# Shaping a nanobody against a tyrosine recombinase

The target is a tyrosine recombinase from Enterobacterales, one of a family of enzymes that cut and rejoin DNA. The site lies mainly on helices and neighboring loops, with a mix of hydrophobic, polar and charged residues.

Target sequence, possibly a single domain: MPNRRYLTESEVHRLLVAAKQGRNPERDCCLIWMCYIHGCRVSEISHWRLSDVDFASECIYIHRLKNGFSTIHPLYPIEKEVLFSWIAKRSSYKNAESDWVFLSRNGNRISRQVMTPTY

Starting nanobody: QVQLVESGGGLVQAGGSLRLSCAASGSISNFLVMGWYRQAPGKQRELVAVITSIGKTNYADSVEGRSTISSDNAKNTVYLQLSSLKPEDTAVYYCNAIRDYRYYDGGERRYWGQGTQVTVSS

Residues are numbered sequentially along each chain, not by an antibody scheme. All structures and effects on binding here are computed, not measured. Each step alters the baseline, the best design so far.

## CDR2 and the target helix

Step 1, N58R in the binder's CDR2 loop, is predicted to be highly deleterious. Asn58 hydrogen-bonds to the backbone of target Ala88 and rests against Ala88 and Lys89. The variant cannot be placed reliably on the target, perhaps because arginine cannot reproduce that short amide's geometry.

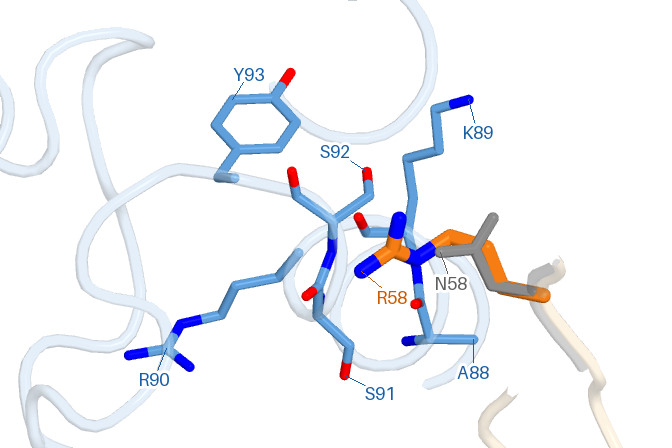
N58R laid onto the earlier pose near target Ala88 to Tyr93, with the old side chain gray, the new one orange and target residues blue. Dashes in these pictures mark polar contacts in a single prediction; some don't hold up in repeat predictions, and the text doesn't count them.

Step 2, T52Q, ranks far lower than the baseline. Thr52 of CDR2 nestles against target Phe84, Ile87 and Ala88. Glutamine is longer and may not fit there, though no dependable model of the complex emerges to confirm this.

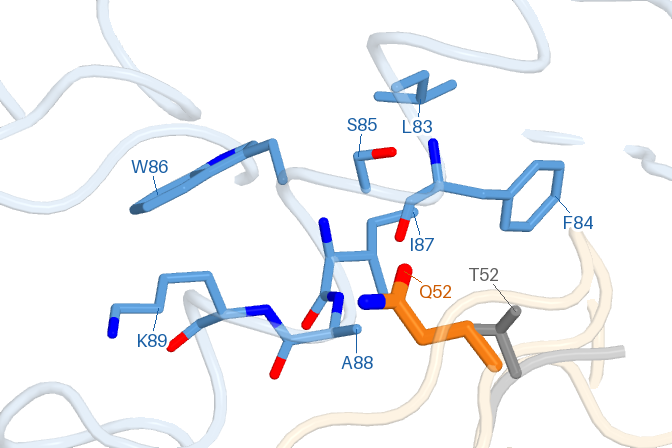
T52Q laid onto the earlier pose beside target Phe84, Ile87 and Ala88.

With K56E + R109P in step 3, predicted binding is sharply reduced. In the baseline, CDR2's Lys56 forms a salt bridge with target Glu81, and CDR3's Arg109 forms one with target Asp99. Glutamate reverses the first charge, while proline removes the second and constrains the backbone. The variant's placement is uncertain, and either change could be responsible.

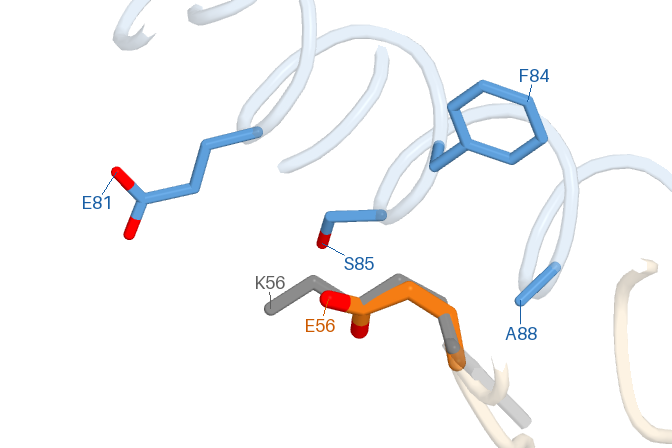
K56E with target Glu81, Phe84, Ser85 and Ala88.

Step 4, N58F, is predicted to be very damaging. A phenyl ring cannot supply asparagine's hydrogen bond to the target's Ala88 backbone, which may be why no convincing bound arrangement is found.

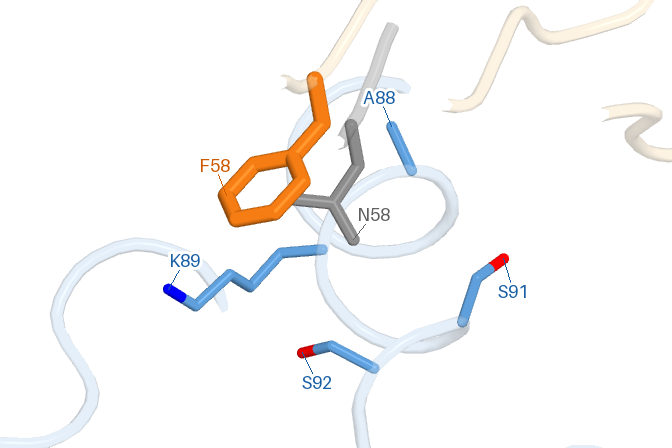
N58F beside target Ala88, Lys89, Ser91 and Ser92.

## CDR3 and the target loops

Step 5, Y101Q, is predicted to be neutral. Tyr101 of CDR3 leans on target Ser51, whereas glutamine only grazes Ser51 and Val53. Binder Asp100 meanwhile gains contact with target Phe55. The tyrosine seems dispensable, but the starting design remains the baseline.

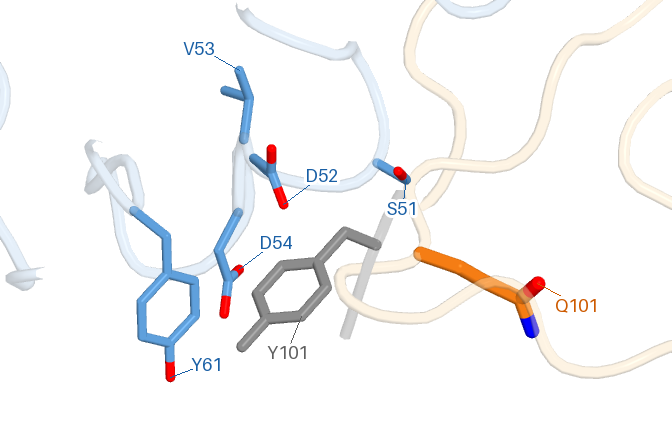
Y101Q near target Ser51, Val53, Asp54 and Tyr61.

Y101F, in step 6, is predicted to boost binding. Without the hydroxyl, the ring keeps its contact with target Ser51 and also reaches Leu50, Glu97, Ser98 and Asp99. Binder Ile98 now meets target Ala96. A less polar ring may settle more easily against this surface, and Phe101 joins the baseline.

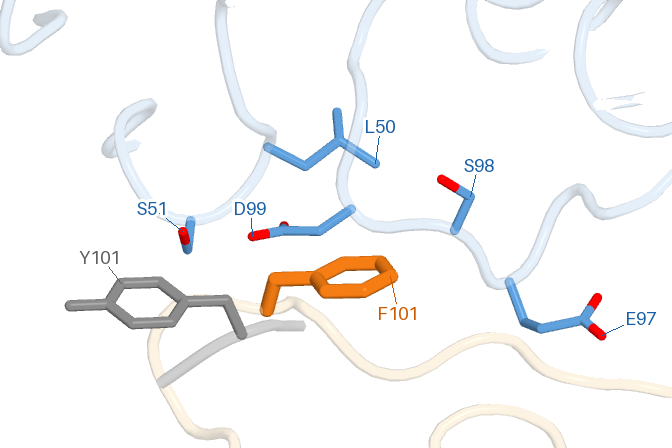
Y101F, with the old binder laid onto the new pose, among target Leu50, Ser51 and Glu97 to Asp99.

Step 7, I98R, is predicted to be beneficial. Where CDR3's Ile98 simply touches target Ala96, arginine lies against Leu50, hydrogen-bonds to the backbone of Ala96, Glu97 and Ser98, and forms a salt bridge with Asp99. Binder Arg109 also pairs with Asp99.

There are costs: the target's positive Arg90 is close, binder Tyr37 loses its hydrogen bond to target Ser91, and binder Thr52 and Phe101 leave target Ile87 and Leu50, respectively. The new polar network apparently outweighs these, and Arg98 is carried forward.

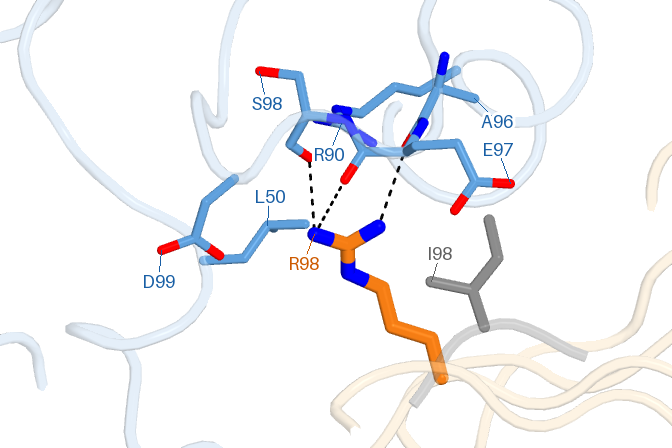
I98R with target Leu50, Arg90 and Ala96 to Asp99.

## Around target Ala88 and Ser91

In step 8, N58Y ranks lower. Tyrosine covers target Ala88, Lys89 and Ser92, but the hydrogen bond to the Ala88 backbone disappears. As with arginine and phenylalanine, extra bulk seems a poor substitute for a well-placed amide.

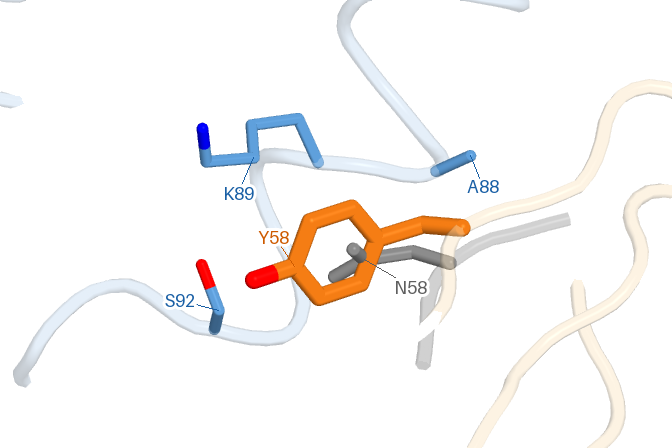
N58Y against target Ala88, Lys89 and Ser92.

Step 9, V50A, is predicted to diminish binding. Val50 of CDR2 fits against target Ala88 and Ser91, while the smaller alanine hardly reaches Ser91. Binder Thr52 regains target Ile87 and binder Asn58 adds a hydrogen bond to Ser91, but these apparently do not repay the lost packing.

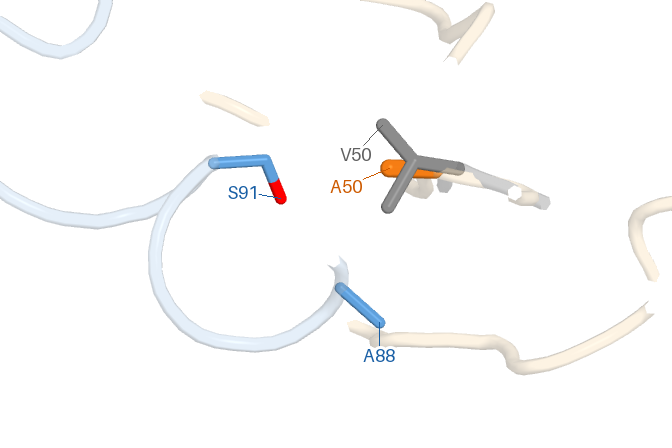
V50A facing target Ala88 and Ser91.

## The acidic loops and the aromatic patch

Predicted binding is essentially unchanged by R110N in step 10, so the baseline stays. CDR3's Arg110 forms a salt bridge with target Glu97, which asparagine merely brushes. Binder Arg102 also loses its bridge to target Asp54, while binder Asp100 is no longer near that like charge. These bridges may be worth little, or the relieved repulsion may offset their loss.

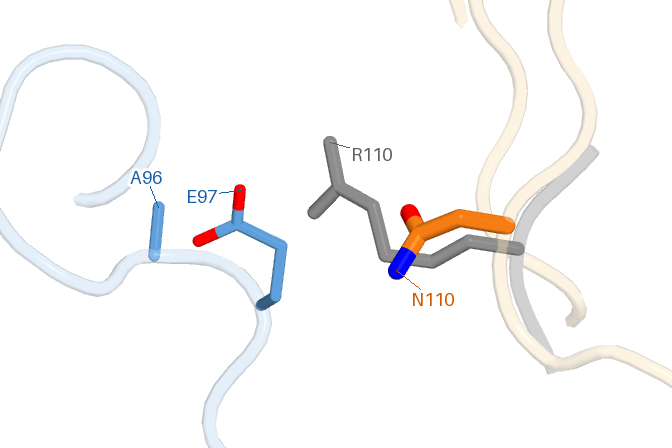
R110N near target Ala96 and Glu97.

Step 11, S53F + R98K, is predicted to be strongly deleterious. In CDR2, Ser53 only skims target Phe84, and its replacement finds target Phe55. In CDR3, lysine keeps a hydrogen bond to the target's Ala96 backbone and stays near Arg90, but loses Leu50, the other backbone bonds and the Asp99 salt bridge. Lysine lacks arginine's broad array of hydrogen-bond donors, a plausible cause, though the paired changes cannot be separated.

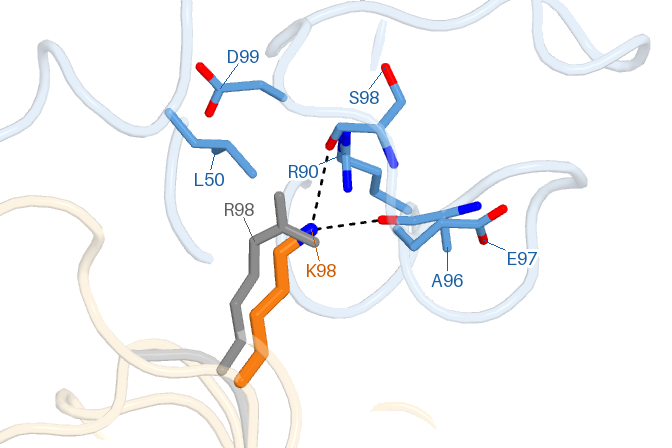
R98K with target Leu50, Arg90 and Ala96 to Asp99.

I54L + N58I, step 12, ranks far lower. In the baseline's CDR2, Ile54 sits on target Phe84 and Asn58 bonds to the target backbone. Leucine reshapes the first side chain and isoleucine removes the second's polar group. No trustworthy complex results, which echoes earlier trouble at position 58 without clearing I54L.

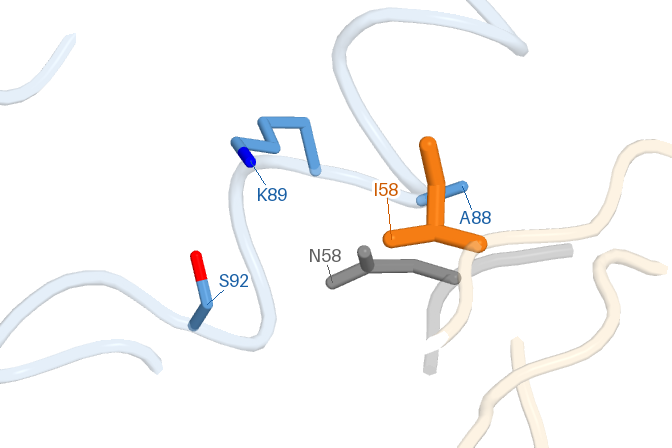
N58I beside target Ala88, Lys89 and Ser92.

With S53I + R110Y in step 13, predicted binding is improved. Unlike the small, polar serine, Ile53 packs against both Phe55 and Phe84 of the target. Tyr110 stays against target Glu97 without the salt bridge.

The neighbors adjust too: binder Ile54 reaches target Phe55, binder Val33 meets target Ile87, and binder Leu32 trades target Phe55 and Ile87 for Val53. Better coverage of the aromatic patch is a reasonable explanation, but neither change is tested alone. Both enter the baseline.

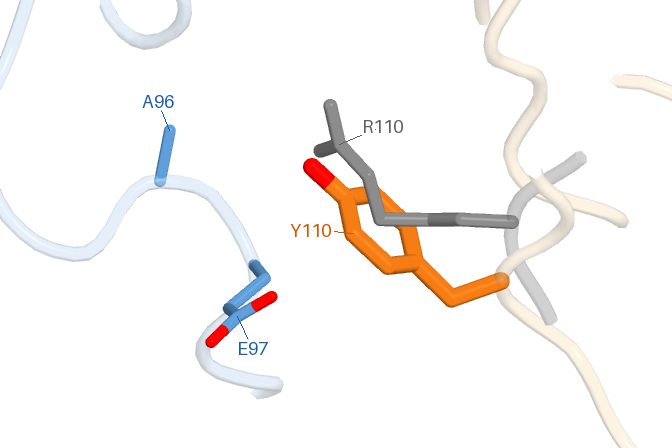
R110Y near target Ala96 and Glu97.

## The rim of the interface

Step 14, Y103F, is predicted to be neutral and is not kept. Neither ring at this CDR3 position makes lasting contact with the target, so the hydroxyl probably matters little. Binder Lys56 picks up target Ser85 without evident benefit.

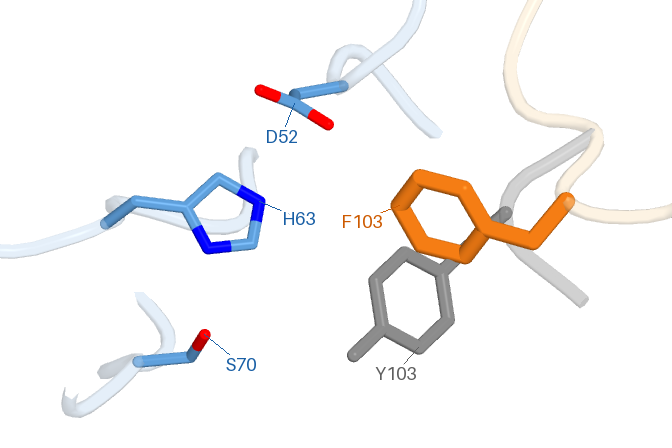
Y103F with target Asp52, His63 and Ser70.

T57F in step 15 is predicted to be tolerated, with no gain to carry forward. Threonine and phenylalanine alike make only glancing contact with target Ala88, suggesting that this CDR2 side chain has little to grip. Elsewhere, binder Asp100 touches target Asp54 and binder Asn58 loses its hydrogen bond to target Ser91.

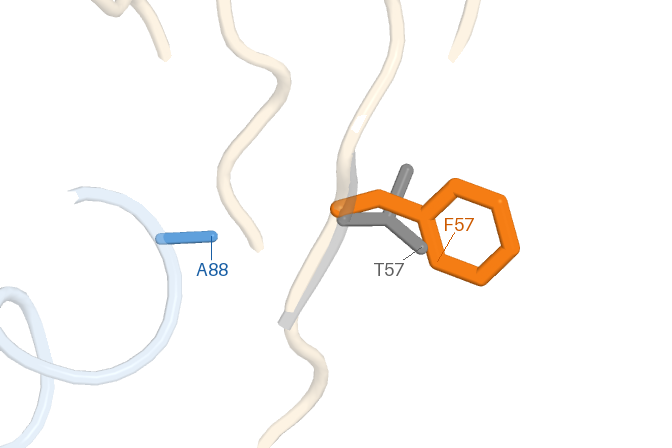
T57F next to target Ala88.

## Along the target backbone

Step 16, N58T + F101L, is predicted to diminish binding greatly. In the current baseline, Asn58 hydrogen-bonds to the target's Ala88 backbone, Ser91 and Ser92. Threonine keeps the packing on Ala88 and Lys89 but none of those bonds.

Binder Phe101 is by now modelled against target Asp54 and Tyr61, with a backbone-to-backbone hydrogen bond to Val53. Leucine contacts target Ser51 instead. Both positions lose interactions, so the blame cannot be assigned to one.

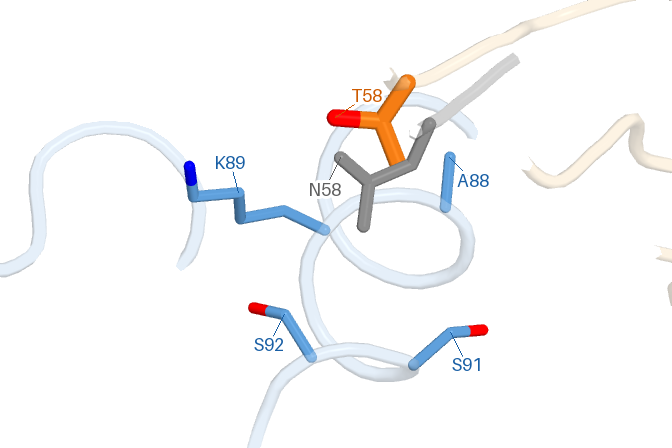
N58T with target Ala88, Lys89, Ser91 and Ser92.

Step 17, R98Q, is predicted to be damaging. Glutamine scarcely meets target Leu50 and Ala96, giving up the backbone hydrogen bonds and the Asp99 salt bridge. Binder Ile53 also leaves target Phe55. Removing the positive charge near target Arg90 does not appear to compensate.

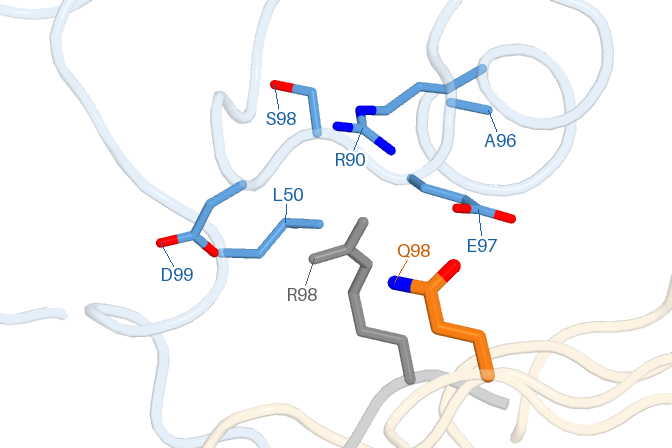
R98Q with target Leu50, Arg90 and Ala96 to Asp99.

## What the whole interface asks of a binder

The best design carries S53I + I98R + Y101F + R110Y. It ranks far higher than the start, and its interface is predicted with confidence.

Final sequence: QVQLVESGGGLVQAGGSLRLSCAASGSISNFLVMGWYRQAPGKQRELVAVITIIGKTNYADSVEGRSTISSDNAKNTVYLQLSSLKPEDTAVYYCNARRDFRYYDGGERYYWGQGTQVTVSS

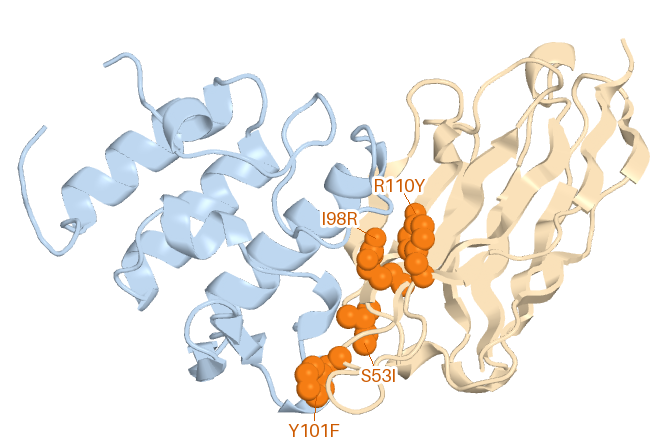
The final complex, with the target pale blue, the binder pale orange and side chains that differ from the start as orange spheres.

The predictions favor a binder that hydrogen-bonds to the target backbone through Asn58 on the helix and Arg98 on the loop from Ala96 to Asp99, where the arginine also finds a salt bridge. They favor compact packing from binder Val50 and Thr52 around target Ala88, and hydrophobic side chains such as Ile53 and Ile54 over target Phe55 and Phe84, although Ile53's benefit is seen only together with Tyr110. At binder position 101, phenylalanine is preferred to tyrosine or glutamine.

Binder positions 57, 103 and 110 accept the substitutions tried. The predictions argue against replacing Asn58 or Arg98, shrinking Val50, or lengthening Thr52 to glutamine. Keeping binder Lys56 opposite target Glu81 and avoiding proline at binder position 109 also looks prudent, though those changes are tested only as a pair.